# Recognition of a polymerase nucleotidyl transferase domain by a helical minibinder

The target is a polymerase nucleotidyl transferase domain-containing protein from unclassified Elusimicrobiota, and the sequence used may represent just one of its domains. Its binding site spans helix, strand and loop, mixing aliphatic and aromatic side chains with charged ones.

Target sequence: MAKTQNKIKEIIKEYIVLLSQDIEIRKIILFGSFAKGKHYKDSDIDLAIISPDFRDKDHIENMKFLIYKTINLEGPPIEPLPYTPEEYKKCDSRSFLAEIKRTGKVIFSH

The binder has 71 residues and meets this site with two helices and their connecting loop.

Starting design: MTEEEKIKEVKKLLKKIKQIIYVVDNIIERVEALGDYIPENKTVEETVEKLEDLKDEVLGVLINRIEEVLN

Predicted complex (target, then binder):
Amino acid sequence: MAKTQNKIKEIIKEYIVLLSQDIEIRKIILFGSFAKGKHYKDSDIDLAIISPDFRDKDHIENMKFLIYKTINLEGPPIEPLPYTPEEYKKCDSRSFLAEIKRTGKVIFSH
Amino acid sequence: MTEEEKIKEVKKLLKKIKQIIYVVDNIIERVEALGDYIPENKTVEETVEKLEDLKDEVLGVLINRIEEVLN
Repeated sequence: MAKTQNKIKEIIKEYIVLLSQDIEIRKIILFGSFAKGKHYKDSDIDLAIISPDFRDKDHIENMKFLIYKTINLEGPPIEPLPYTPEEYKKCDSRSFLAEIKRTGKVIFSH
Repeated sequence: MTEEEKIKEVKKLLKKIKQIIYVVDNIIERVEALGDYIPENKTVEETVEKLEDLKDEVLGVLINRIEEVLN
């Protein structure tokens, strides 16, 4: 249990370093099984990434960038979801982002 | 690179291929079920098609890396 948590934190930190080379990260929220404490060793790492740089490209291009940055990482799969600060601030209460905000844990904020 | 090192690297790349398929397919499922992540003025079908193209593109990169290791 403790070894898995440390490894997950290390993988997320490495991912943040890679992303920061190309975008300004405003906030990252861990959600899904890891945020709820219901994870297994094979559980994916679910991250919502908030960046003002996601305004400049369409949603699929932002998703492609995030997924490409996972190619050189070891460990469990990372499911990255891109959001703008505007989307984060003003989201429909029924949206998946609203669920992420309610149930997730902010693990990075700048 | 030794034969043992090549085998180890190929196995690692194959694992990453499986992970990418899993991740992108989960996103596609969310788009189909909930309508999430659909760009403005696009349909579910158009969005799924673009996600399938993304998956193919990333897999192509990983397959090329496998070929480079084996070369």

All structures here are predicted, and the binding outcomes are computed from them rather than measured. Each variant is compared with its parent, the best design so far, and its substitutions are carried forward only if it improves on that parent. Target residues are labelled as such, and all others belong to the binder.

## 1. V61N

V61N, in the second helix, is predicted to impair binding severely. The valine only grazes target Y68 and I71, yet with asparagine the binder has no reliable placement. A polar amide may be costly beside these hydrophobic groups, and asparagine is also a poor helix former.

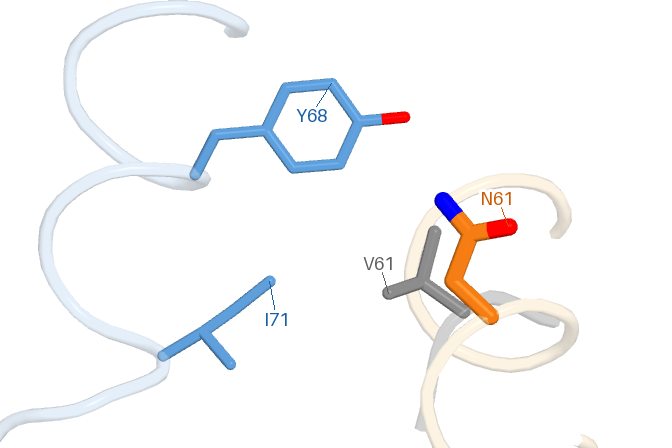
V61N laid onto the parent's pose, with the old side chain gray, the new one orange, and target Y68 and I71 blue. Dashes in these pictures mark polar contacts in a single prediction; the text counts only contacts that most of the models share.

## 2. I20E

In the first helix, I20E greatly impairs predicted binding. The isoleucine lies in light contact with target I67 and T70, and the glutamate variant cannot be positioned with confidence. A plausible cause is that a carboxylate must give up water to enter this largely nonpolar space.

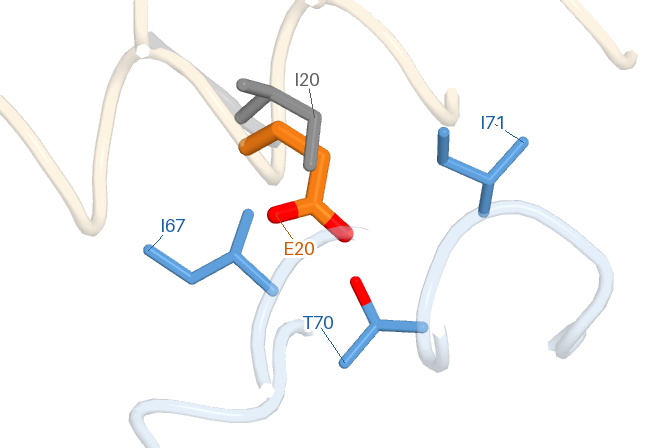
I20E superimposed on the parent's pose beside target I67, T70 and I71.

## 3. V58G

A large loss of predicted binding follows V58G in the second helix. The parent's valine rests against target Y68 and I71, whereas the variant has no well-defined bound arrangement. Glycine removes the packing surface and makes the backbone more flexible, and either effect could contribute.

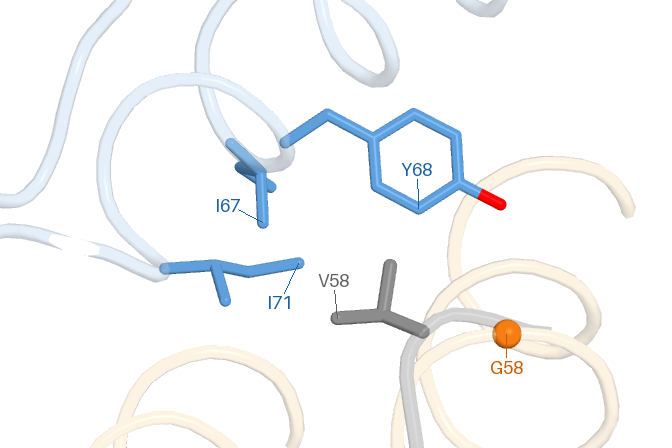
V58G on the parent's pose, with target I67, Y68 and I71.

## 4. Y22N and K50N

Together, Y22N and K50N are predicted to impair binding markedly. On the first helix, Y22 lies against target D44 and P77, but asparagine finds no lasting partner. On the second, position 50 keeps its contact with target I60.

New interactions elsewhere, including a salt bridge from R30 to target D46, do not compensate. Losing the ring may matter, but its effect cannot be separated from that of losing the lysine.

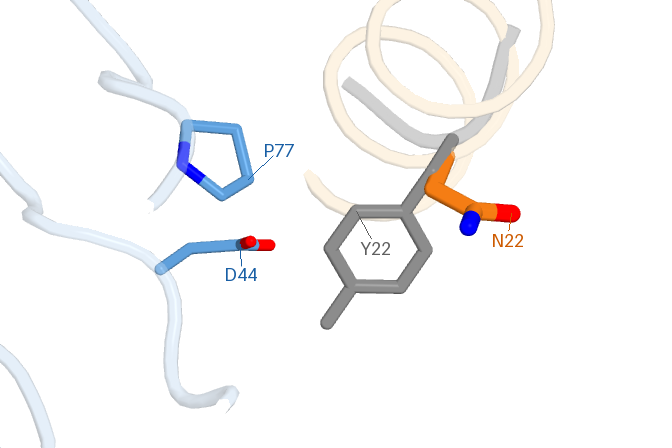
Y22N beside target D44 and P77.

## 5. L54V

L54V is expected to impair binding sharply. Leucine reaches from the second helix to target K64, and with valine the modelled complex becomes uncertain. Both residues are hydrophobic, so the difference probably lies in valine's shorter reach or its β-branching, which suits a helix less well.

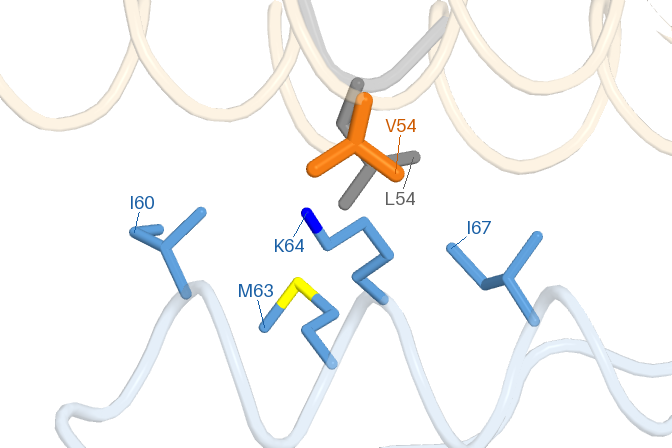
L54V overlaid on the parent's pose near target I60, M63, K64 and I67.

## 6. Y37F and E40P

The loop substitutions Y37F and E40P are predicted to improve binding. Phenylalanine gives up the tyrosine's hydrogen bond to target Y83, but still sits against target M63, L81 and Y83 and adds target H59. Elsewhere, I27 gains contact with target L81, and V58 with target I67.

Position 40 has no persistent target partner before or after. The less polar ring may suit its surroundings, or proline may stiffen the loop, so neither can take sole credit. Both enter the new parent.

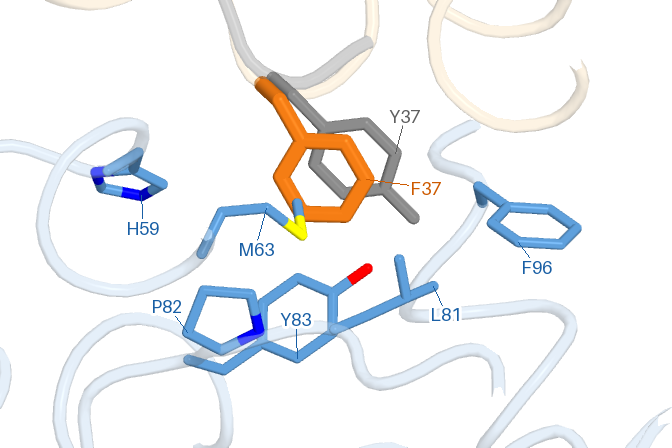
Y37F among target H59, M63, L81, P82, Y83 and F96.

## 7. Y22E and F37W

Combining Y22E with F37W leaves predicted binding about the same. E22 puts a negative charge near target D44, while tryptophan trades contact with target L81 for target I60 and P82, hydrogen bonding to the latter's backbone. A gain in the loop could be offsetting repulsion, or both effects could be small. Neither substitution is kept.

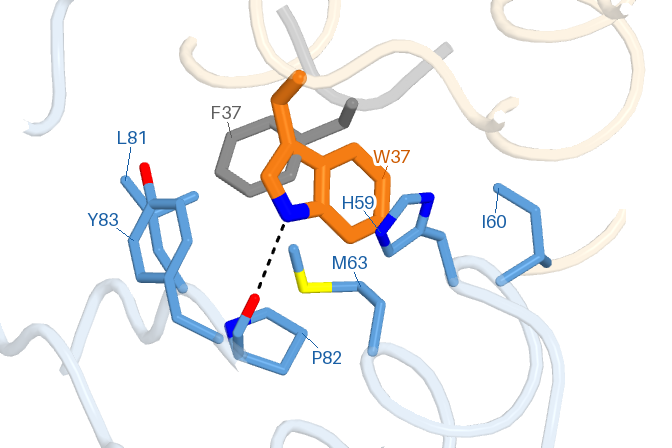
F37W with target H59, I60, M63, L81, P82 and Y83.

## 8. Q19E and F37K

The pair Q19E and F37K strongly impairs modelled binding. In the parent, Q19 on the first helix hydrogen bonds to the backbone of target G75, and F37 occupies a mostly hydrophobic patch. The variant has no dependable placement. Glutamate lacks the amide's hydrogen bond donor, and lysine replaces a ring with a charge, so either could be responsible.

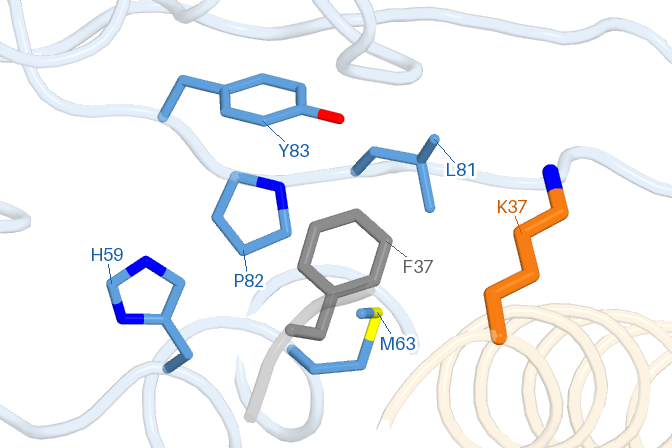
F37K placed on the parent's pose among target H59, M63, L81, P82 and Y83.

## 9. R65Y

Predicted binding falls steeply with R65Y, late in the second helix. Arginine lies along target I71 and hydrogen bonds to target N72, while tyrosine leaves the binder's position unresolved. A rigid ring may be unable to serve both partners as a flexible chain with a polar tip does.

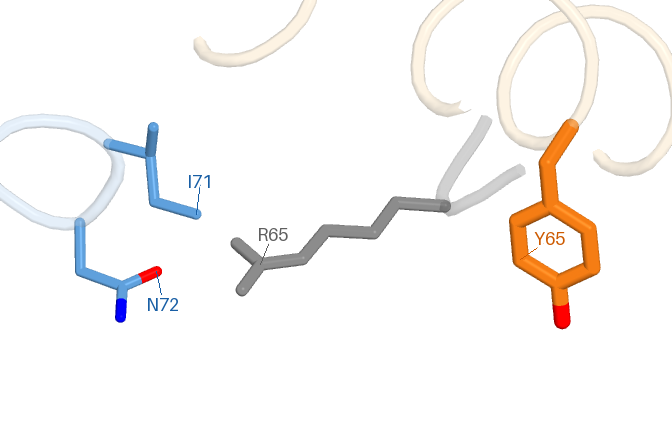
R65Y on the parent's pose next to target I71 and N72.

## 10. L62R

L62R, also in the second helix, is predicted to impair binding substantially. Leucine merely brushes target I71, yet the arginine variant yields no trustworthy complex. That slight contact does not explain the loss, though a bulky charged group might disturb the binder's own packing.

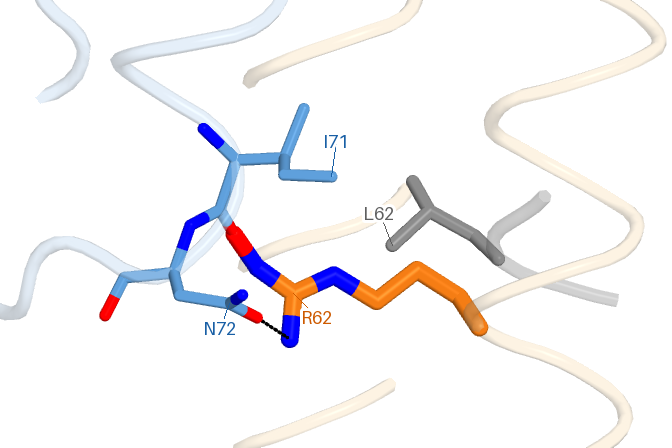
L62R near target I71 and N72.

## 11. I27M

I27M impairs predicted binding, though less drastically. From the first helix, isoleucine touches target M63, E79 and L81. Methionine keeps the first but exchanges the others for target I67 and P80, and V23 loses target I78. The compact, branched side chain seems better shaped to hold this helix against the target's strand.

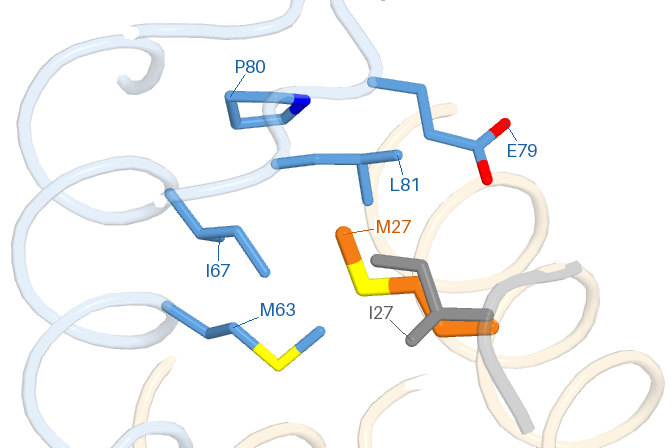
I27M with target M63, I67, E79, P80 and L81.

## 12. K50H and E57H

K50H and E57H, both in the second helix, are predicted to impair binding heavily. H50 still meets target I60, but H57 makes only glancing contact with target K64, losing the glutamate's salt bridge to it and a hydrogen bond to target Y68. Histidine is mostly neutral, so a charge probably disappears at each position, and the pair does not show which matters more.

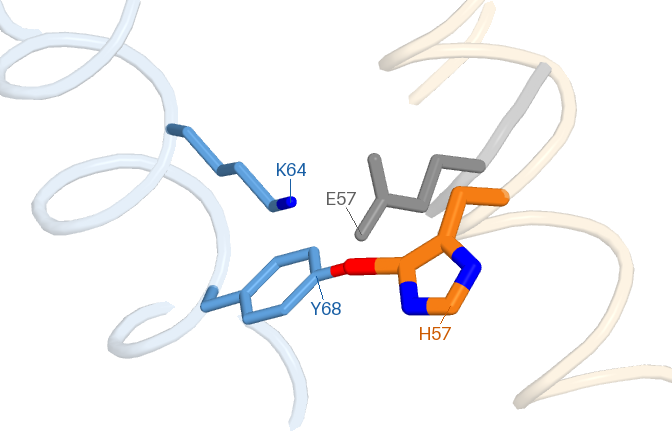
E57H beside target K64 and Y68.

## 13. D36E

The loop substitution D36E makes no appreciable difference to predicted binding. Both acids touch target F96, and glutamate adds a hydrogen bond to its backbone. That bond may offer little over bonding to water, or be offset by packing lost at E57 and V58. The parent stays.

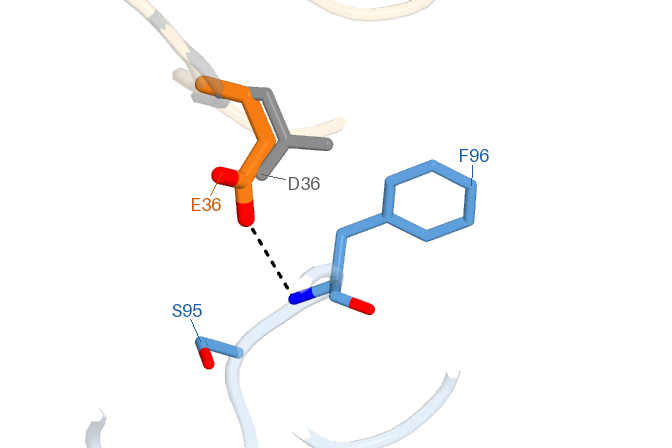
D36E next to target S95 and F96.

## 14. E57W

With E57W, binding is predicted to remain essentially unchanged. Tryptophan lies against target K64 and Y68 in place of the glutamate's salt bridge and hydrogen bond. Nearby, L54 and L62 gain packing while V58 loses some. The salt bridge thus appears replaceable when a broad ring covers the same residues, but the substitution is not adopted.

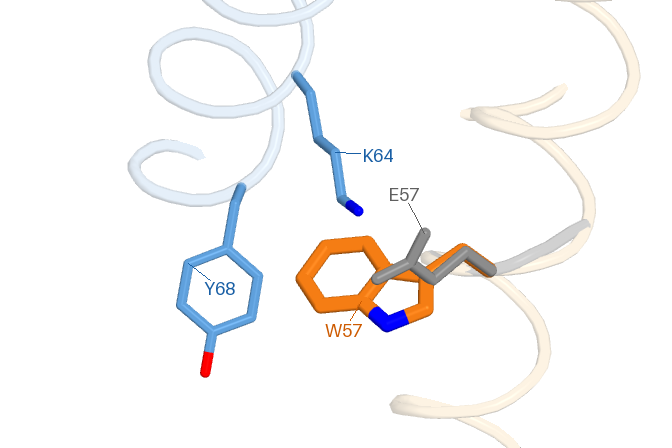
E57W with target K64 and Y68.

## 15. V23A

V23A, in the first helix, is predicted to impair binding greatly. Valine touches target I78 and E79, while alanine reaches only the latter. Y22, I27 and F37 also lose contacts, with target P77, E79 and M63 respectively. The spread of these losses suggests that valine helps seat this whole side of the binder.

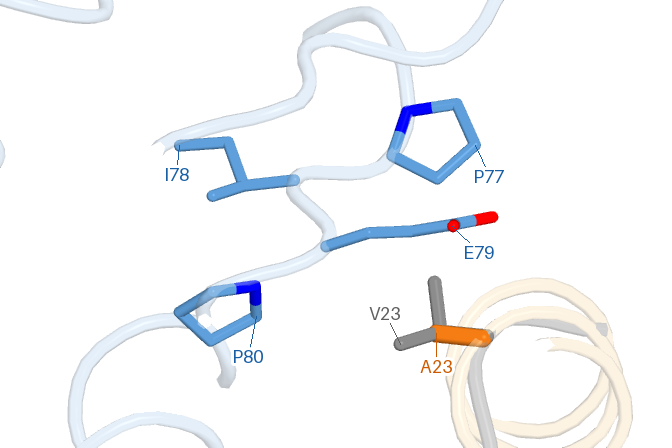
V23A alongside target P77, I78, E79 and P80.

## 16. K50R

K50R is predicted to improve binding. Arginine preserves the lysine's contact with target I60 and adds a salt bridge to target D58, while nearby T47 also comes against target I60. The long side chain and broad guanidinium group probably reach this acidic edge more readily than lysine does. This variant becomes the parent.

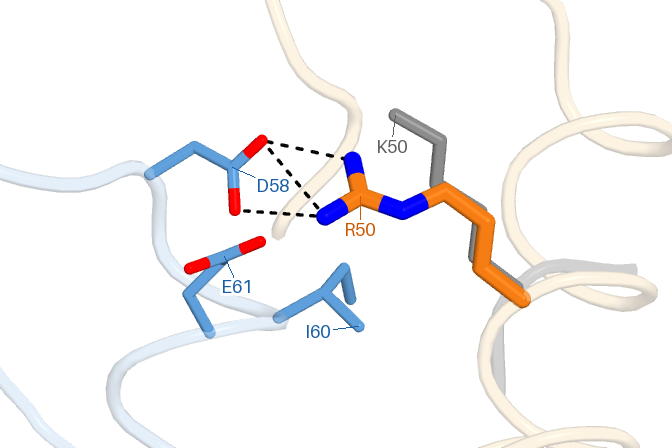
K50R near target D58, I60 and E61.

## 17. V23M

Modelled binding is severely impaired by V23M. Methionine retains target E79 but swaps target I78 for I67. Meanwhile Q19 loses its hydrogen bond to target G75, and Y22 leaves target D44 and P77. Since alanine also fares poorly, the position appears to need a side chain close to valine in size and shape.

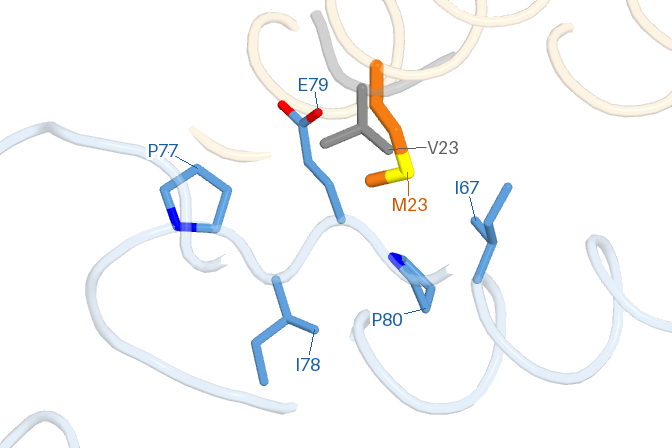
V23M with target I67, P77, I78, E79 and P80.

## 18. R50N and V61A

R50N with V61A is expected to impair binding strongly. The smaller residues still touch target I60 and Y68 respectively, but the salt bridge to target D58 disappears, along with some packing by T47 and L54. Losing the bridge is a plausible cause, given the K50R result, although alanine may share responsibility.

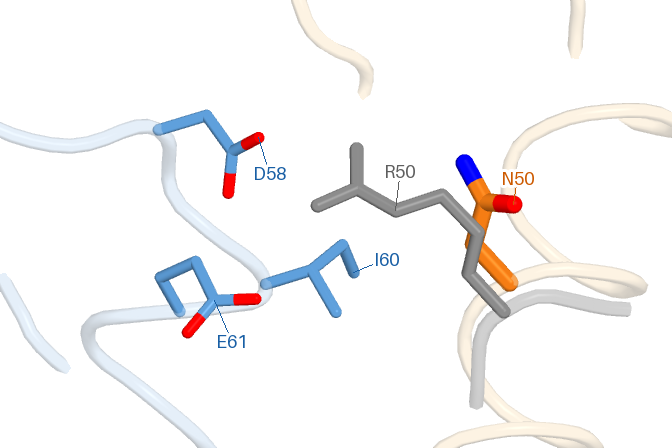
R50N beside target D58, I60 and E61.

## 19. D36L

In the loop, D36L improves predicted binding. Aspartate only skims target F96 in this parent, whereas leucine settles against it. L34 joins that contact, and R30 gains a salt bridge to target D46. As glutamate brings no benefit here, nonpolar surface seems more useful than an added hydrogen bond. The substitution is kept.

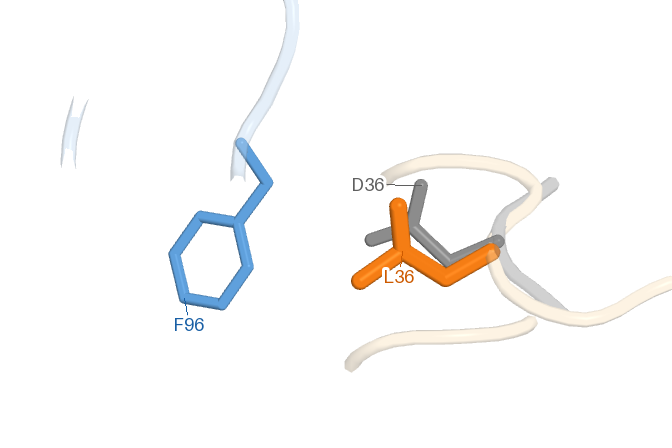
D36L next to target F96.

## What the target asks of a binder

Variant 19 is the best design overall. It carries D36L, Y37F, E40P and K50R, is predicted to bind far better than the starting design, and has a confidently modelled interface.

Final design: MTEEEKIKEVKKLLKKIKQIIYVVDNIIERVEALGLFIPPNKTVEETVERLEDLKDEVLGVLINRIEEVLN

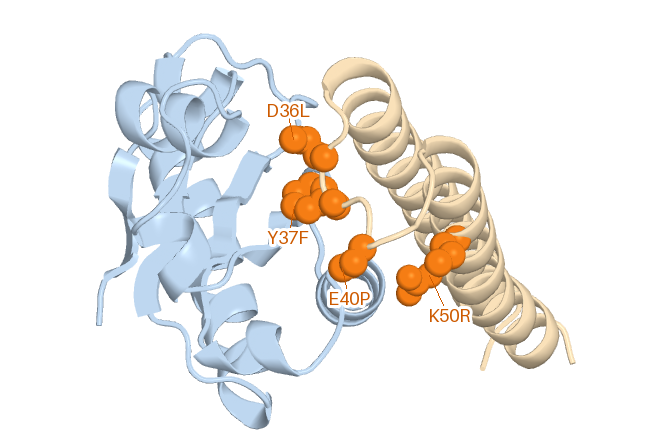
The whole final complex, with the target pale blue, the binder pale orange and the side chains that differ from the start as orange spheres.

The predictions favor a closely fitted hydrophobic centre. Valine at 23 and isoleucine at 27 suit the target's strand around I78 and E79, while L54, V58 and V61 cover the target's helix at K64 and Y68. I20 and L62 are best left nonpolar despite their light contacts. In the loop, the favored combination is leucine at 36 against target F96, phenylalanine at 37 between target M63 and Y83, and proline at 40, the last two tested only together.

Around this centre, the predictions favor long polar side chains: arginine at 50 for target D58 and E61, and arginine at 65 for target N72. Q19 and Y22 meet the target around P77, though neither is varied alone. K12, K16 and R30 supply further polar contacts but remain untested, and position 57 accepts either glutamate or tryptophan.

The substitutions to avoid, by these predictions, put charged or polar groups at 20, 61 or 62, glycine at 58 or tyrosine at 65. At 23, 27 and 54, even exchanging one hydrophobic residue for another is disfavored in every case tried, so shape should be preserved along with hydrophobicity.